Biochemist: The target is L-ectoine synthase from Gammaproteobacteria: MLVKSIEGLKGTDDEVKDEGFVSRRLILAHDDMHYSVHDTEISANNELHMWYKHHFETVLITEGSGEIEDLGSGKTHELKPGVMYALNEHDKHILRAGKDGLRMTCVFYPALVGPETHQEDGSYPLYNREGEILEN

The starting minibinder is: QMTIYEIRVEERKEALRATDDEDEMLRLLAEMVALIDENPGPALTRAYAEAVDHYYDWRKEQRRLAAQ

Folding the sequences together gives this model.
Amino acid sequence: MLVKSIEGLKGTDDEVKDEGFVSRRLILAHDDMHYSVHDTEISANNELHMWYKHHFETVLITEGSGEIEDLGSGKTHELKPGVMYALNEHDKHILRAGKDGLRMTCVFYPALVGPETHQEDGSYPLYNREGEILEN
Amino acid sequence: QMTIYEIRVEERKEALRATDDEDEMLRLLAEMVALIDENPGPALTRAYAEAVDHYYDWRKEQRRLAAQ
């Protein structure tokens, strides 16, 4: 049984910060669940242009407000606590946090290994390039 | 209808499942990543994720055996 708390991750190496973005790693590839689970915060009024072409992502909004624009369909969906979306077609999208920001639980499959940051195209890298796996 | 990319990724997944050589597993994973980079899509991602699942299960078993 694996038990972690979000409060316990704050200020540790399992809390990764980038501009306008915080990711707290609850489950990673080395935890042997095949998927990873993250507690993610998006700063107020921030906009992320993403295309997770290497991973499936499911997101449950837990706090705040915003919207997600599906660039494939041109549709925009309101985000508020309890709304879930799944990027099951590697959907290119824009995530917009409202004035109160967004907080969410994110699940990635295949799992992230830990040190990833978003690439310029809005994806997470796959760490098995050149036959290498990063150790945690 | 399967594309050539889907066929090539599936072949590498099956080869990864058939070997006990870690270096071969890692090489096959890297080849799958290169195929995904050329033609991203859910079918390739799913096959790759299944291969990664096998590699991590295999690696977990190796660590268990080394700790005995």
């Amino acid at each position: 049984m694996l038990v972690k708390s979000i409060e316990g991750l704050k200020g540790t190496d399992d809390e990764v910060k980038d501009e306008g973005f915080v990711s707290r790693r609850l489950i990673l590839a080395h935890d042997d669940m095949h998927y990873s689970v993250h507690d993610t915060e998006i700063s107020a009024n921030n906009e992320l242009h993403m295309w997770y072409k290497h991973h499936f992502e499911t997101v449950l909004i837990t706090e705040g407000s915003g919207e997600i624009e599906d660039l494939g369909s041109g549709k925009t969906h309101e985000l508020k606590p309890g709304v879930m979306y799944a990027l099951n077609e590697h959907d290119k999208h824009i995530l917009r946090a409202g004035k109160d920001g967004l907080r969410m639980t994110c699940v990635f499959y295949p799992a992230l290994v830990g040190p990833e940051t978003h690439q310029e195209d809005g994806s997470y890298p796959l760490y098995n390039r050149e036959g290498e796996i990063l150790e945690n | 209808q399967m594309t050539i990319y889907e066929i090539r990724v599936e072949e590498r997944k099956e080869a990864l499942r058939a070997t006990d050589d870690e270096d071969e597993m890692l090489r096959l994973l890297a080849e799958m990543v290169a195929l995904i980079d050329e033609n991203p899509g859910p079918a390739l991602t799913r096959a790759y994720a299944e291969a990664v699942d096998h590699y991590y299960d295999w690696r977990k078993e190796q660590r268990r055996l080394a700790a005995q």

Structural biologist: Every structure and binding effect here is a prediction, and none of these binders has been made or tested.

Biochemist: The first candidate is Y56G, in the binder's third helix. How does it compare with the starting design, our template?

Structural biologist: Predicted affinity decreases. Tyr56 rests against the target's Ala29, while glycine makes no lasting contact, and binder Lys60 also loses target Asp32. Removing the ring probably costs packing, and glycine tends to loosen a helix.

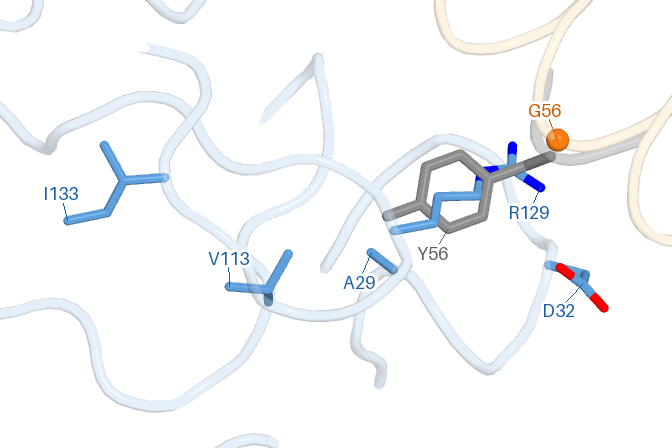
Y56G with target Ala29 and Asp32, showing the old side chain in gray, the new one in orange and target residues in blue. These views use one predicted model apiece and draw its polar contacts as dashes; the text goes by what most predictions agree on, which may be fewer bonds.

Biochemist: What about A49S, in the same helix?

Structural biologist: It ranks lower, and the complex can no longer be modelled reliably. Ala49 sits against target Tyr109 and Pro110. That nonpolar patch likely suits a methyl group better than a hydroxyl in need of a partner.

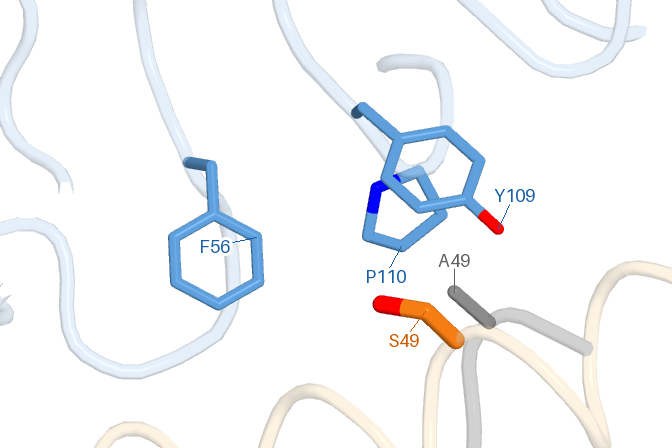
A49S with target Phe56, Tyr109 and Pro110.

Biochemist: And R46E, a turn earlier?

Structural biologist: Predicted binding is weaker. Arg46 lies against target Phe56, which glutamate only grazes. An aromatic ring plausibly prefers arginine's long, positively charged side chain to a shorter acid.

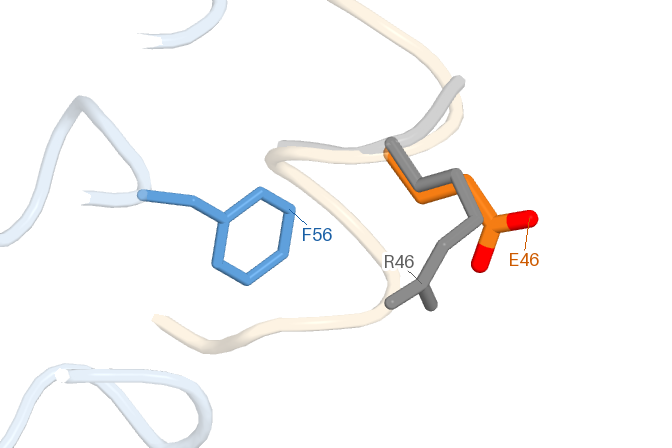
R46E with target Phe56.

Biochemist: What does D53Q do, midway along that helix?

Structural biologist: Predicted affinity is essentially unchanged, so the template stays. The binder shifts, but glutamine keeps aspartate's contact with target His34 and its hydrogen bond to Tyr109, despite less packing on that ring. The negative charge seems dispensable.

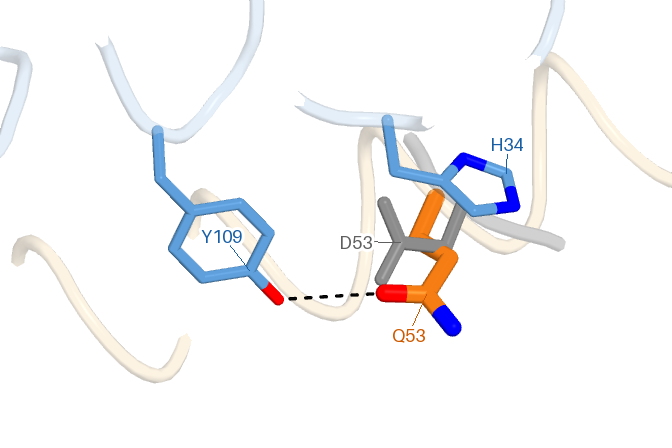
D53Q with target His34 and Tyr109.

Biochemist: Farther along, how does K60R fare?

Structural biologist: It ranks level with the template and isn't kept. Both side chains are long and positive, and both lie against target Asp32, so they appear interchangeable.

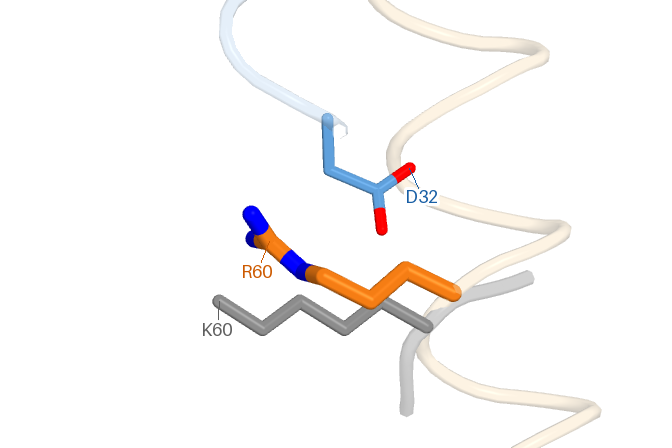
K60R with target Asp32.

Biochemist: What happens with P40V, in the loop between the second and third helices?

Structural biologist: This change is predicted to strengthen binding, and the candidate becomes the template. Pro40 touches only target Lys53, whereas valine also reaches Trp51 and His90. The binder resettles, bringing its Val33 and Ile36 onto target His54, though its Pro42 leaves Glu89 and His90. The branched, nonpolar side chain seems to fit well among the rings.

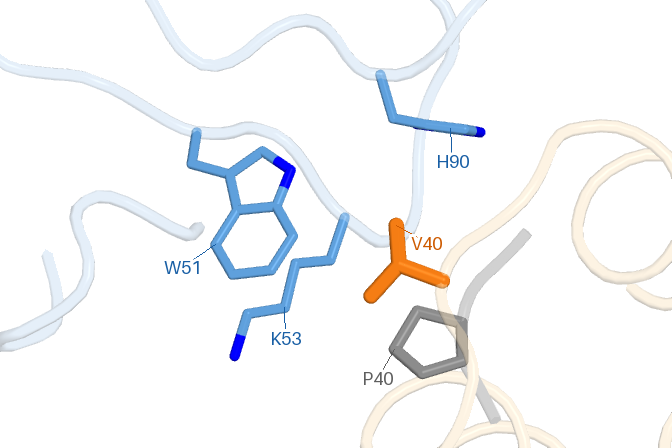
P40V with target Trp51, Lys53 and His90.

Biochemist: And D37W, in the second helix?

Structural biologist: It underperforms badly in silico, with no dependable binding arrangement. Asp37 hydrogen-bonds to target His54. Tryptophan can't accept a hydrogen bond as a carboxylate does, and its bulk may also crowd the site.

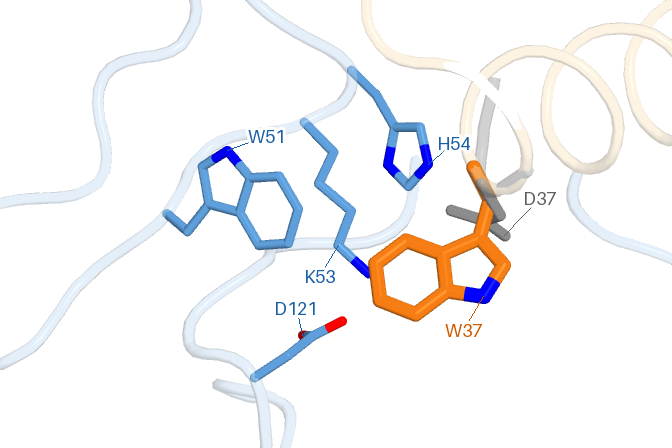
D37W laid onto the template's pose, with target Trp51, Lys53 and His54.

Biochemist: Back in the loop, what about V40M?

Structural biologist: Predicted affinity decreases sharply. Methionine keeps valine's contacts with target Trp51 and Lys53 but misses His90. Being hydrophobic is apparently not enough, and a long, flexible chain may fill this space poorly.

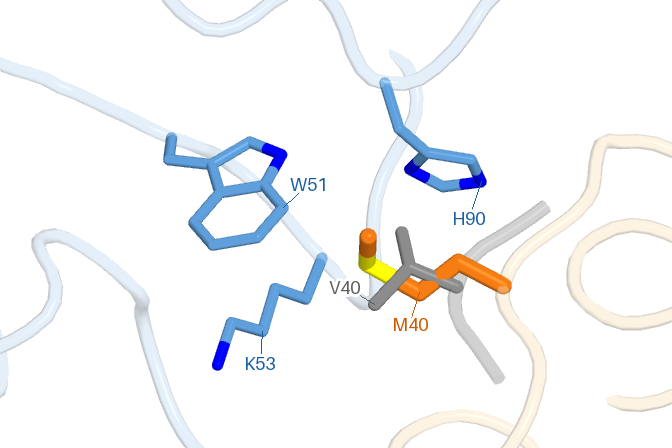
V40M with target Trp51, Lys53 and His90.

Biochemist: How does L26E do, in the second helix?

Structural biologist: It outperforms the template in silico and takes its place. Leu26 only brushes target Leu134 at this stage. Glutamate forms a salt bridge with target Arg129, as does binder Asp23. That attraction may outweigh having the target's negative Glu130 nearby.

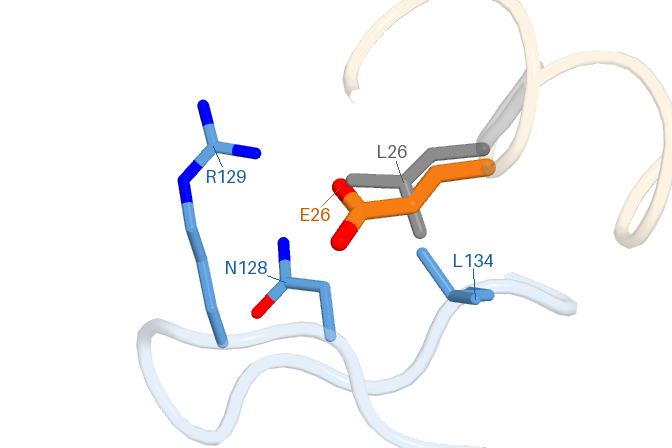
L26E with target Asn128, Arg129 and Leu134.

Biochemist: What about Y48H, in the third helix?

Structural biologist: Predicted binding is much weaker, and the binder's placement becomes uncertain. Tyr48 covers target Pro110 and Leu126. Histidine's smaller, more polar ring is probably a poor substitute on that hydrophobic surface.

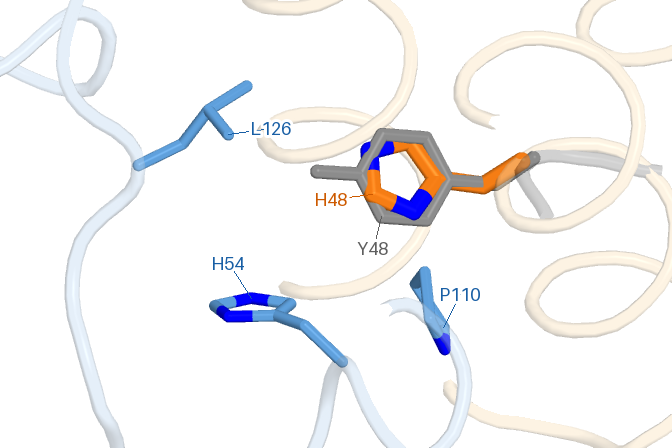
Y48H laid onto the template's pose, with target His54, Pro110 and Leu126.

Biochemist: And V33Q, in the second helix?

Structural biologist: That candidate ranks lower. Glutamine touches target His54 just as valine does, but binder Glu22 and Asp23 lose their salt bridges to target Arg129. A compact nonpolar group may suit the ring better, though the contacts don't settle the cause.

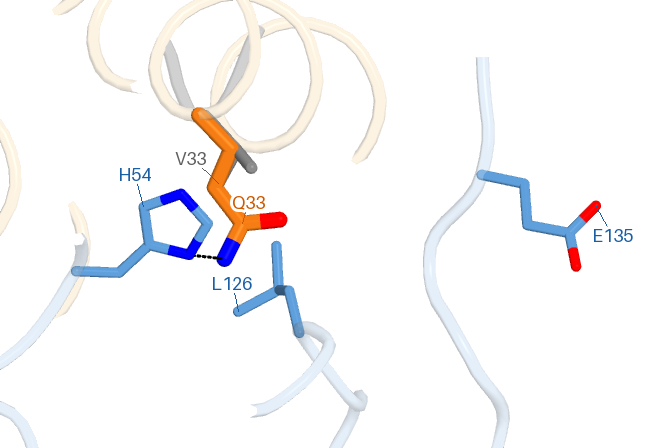
V33Q with target His54, Leu126 and Glu135.

Biochemist: What does D53K do in the third helix?

Structural biologist: It is predicted to weaken binding greatly, leaving no trustworthy model of the complex. Asp53 meets target His34 and hydrogen-bonds to Tyr109. Since glutamine was tolerated, losing the negative charge is unlikely to be the cause. Lysine brings a positive charge and, unlike the other two, cannot accept a hydrogen bond.

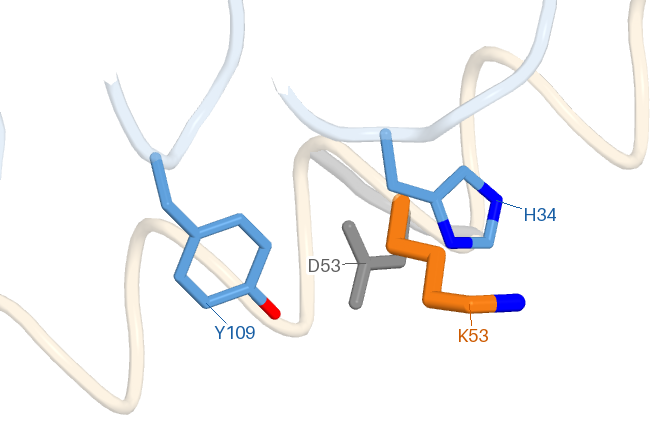
D53K laid onto the template's pose, with target His34 and Tyr109.

Biochemist: How about G41Y, in the loop beside Val40?

Structural biologist: Predicted affinity decreases. Tyrosine, like glycine, only skims target His90, so the ring adds little. Binder Pro42 regains target Glu89 and His90, while Glu22 and Asp23 lose target Arg129. The loop may need glycine's backbone freedom.

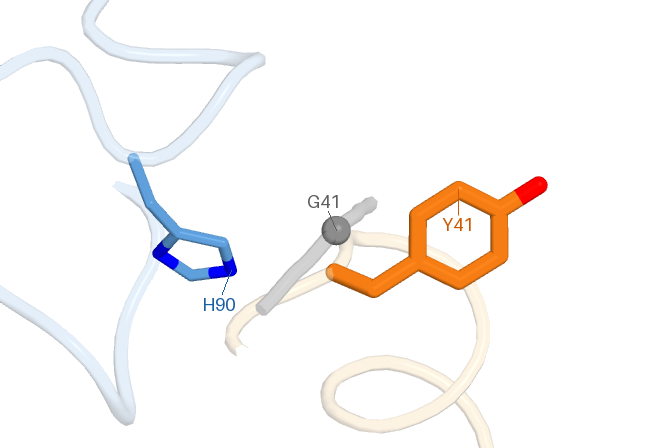
G41Y with target His90.

Biochemist: And E26Y, back in the second helix?

Structural biologist: It underperforms in silico. Tyrosine lies against target Asn128 and Arg129 and hydrogen-bonds to the arginine's backbone, but gives up glutamate's salt bridge. With leucine also ranking below glutamate, charge seems more useful here than packing.

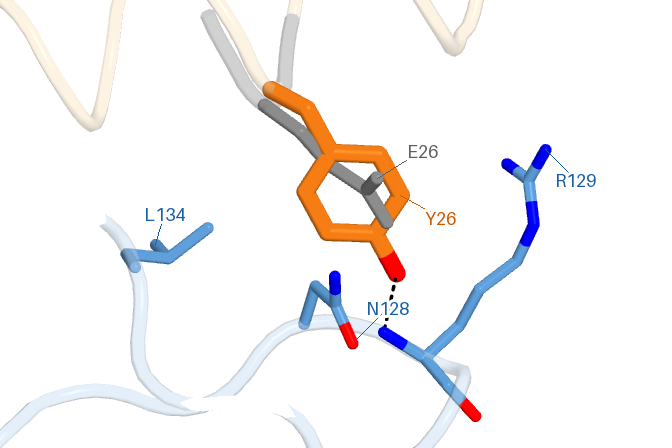
E26Y with target Asn128, Arg129 and Leu134.

Biochemist: What about R17L, in the first helix?

Structural biologist: Predicted binding is stronger, making this the new template. Neither residue has a lasting contact with the target, so the interface doesn't explain the gain, though an effect on the binder's own fold is possible. Binder Glu22 and Asp23 even lose their salt bridges to target Arg129, which suggests those are not essential.

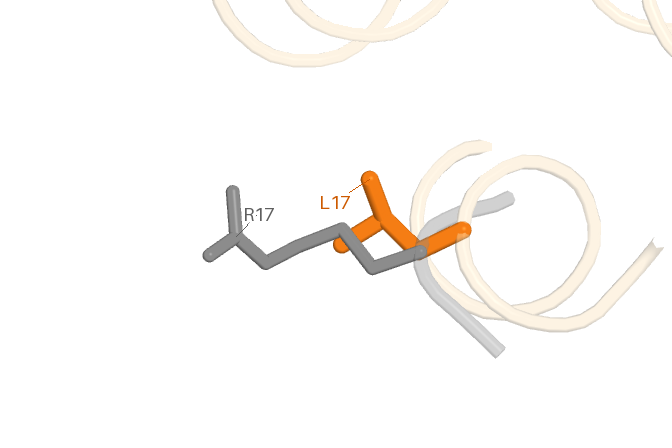
R17L, with no target residue close enough to be drawn.

Biochemist: How does V40A fare in the loop?

Structural biologist: It ranks far lower. Alanine holds on to target Lys53 but loses Trp51 and His90. A lone methyl group is probably too short to span the site.

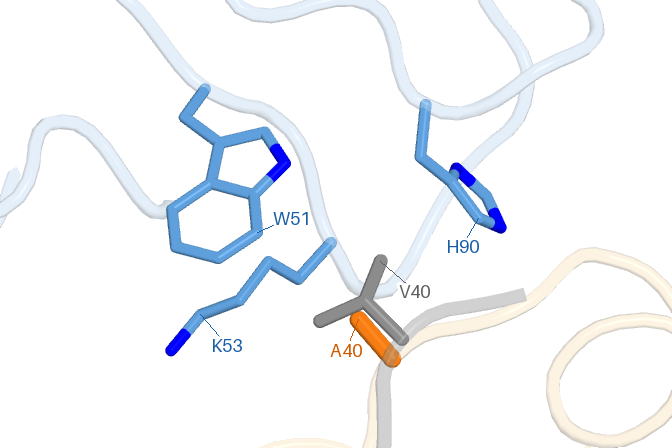
V40A with target Trp51, Lys53 and His90.

Biochemist: And V40P, which restores the starting residue?

Structural biologist: Predicted affinity decreases steeply. Proline touches target Trp51 and Lys53 but not His90. Methionine and alanine miss that histidine too, which suggests that valine's advantage lies in reaching it along with the tryptophan and lysine.

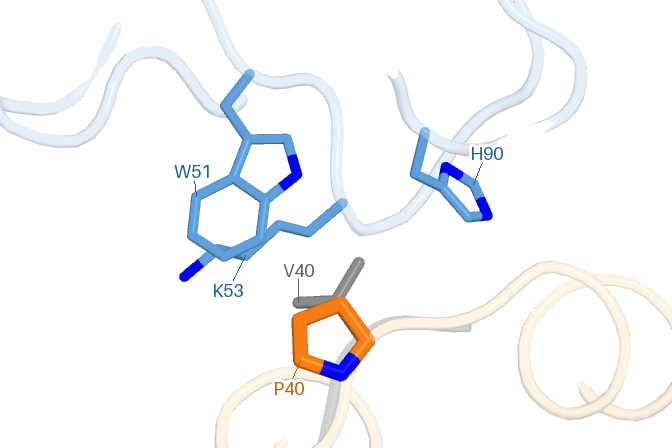
V40P with target Trp51, Lys53 and His90.

Biochemist: Which design comes out best overall?

Structural biologist: The one carrying R17L/L26E/P40V, which ranks far higher than the start and has a confidently predicted interface. Its sequence is: QMTIYEIRVEERKEALLATDDEDEMERLLAEMVALIDENVGPALTRAYAEAVDHYYDWRKEQRRLAAQ

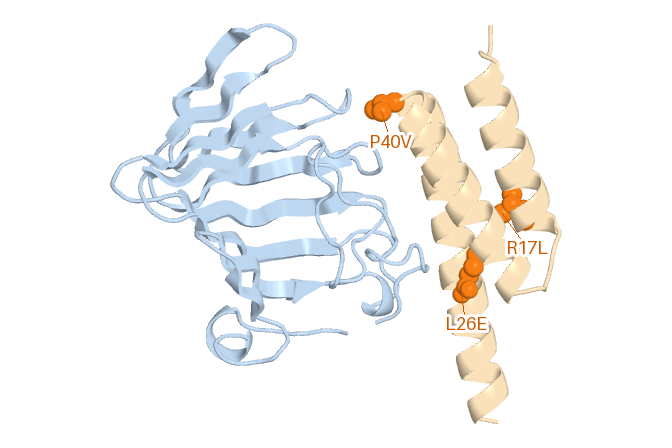
The whole final complex, with the target in pale blue, the binder in pale orange and the side chains that differ from the start as orange spheres.

Biochemist: So what does this target want from a binder?

Structural biologist: The predictions favor a compact, branched valine at binder position 40, against target Trp51, Lys53 and His90, with glycine next to it at 41. In the second helix, they favor nonpolar Val33 and hydrogen-bonding Asp37, both facing target His54. Glutamate is preferred at 26, although the reason is uncertain: in the final model it has lost the salt bridge to target Arg129 and sits near the like-charged Glu135. Leucine is favored at 17, away from the interface.

The third helix carries much of the contact. There the predictions favor Arg46 against target Phe56, Tyr48 against Pro110, small nonpolar Ala49 against Tyr109 and Pro110, and Tyr56 against Ala29. Binder position 53 does best with a hydrogen-bond acceptor for target Tyr109, either aspartate or glutamine, and position 60 takes lysine or arginine beside target Asp32.

The changes predicted to cost most are tryptophan at binder position 37, histidine at 48, lysine at 53, and methionine, alanine or proline at 40. The models also disfavor tyrosine at 26 or 41, glutamine at 33, glutamate at 46, serine at 49 and glycine at 56.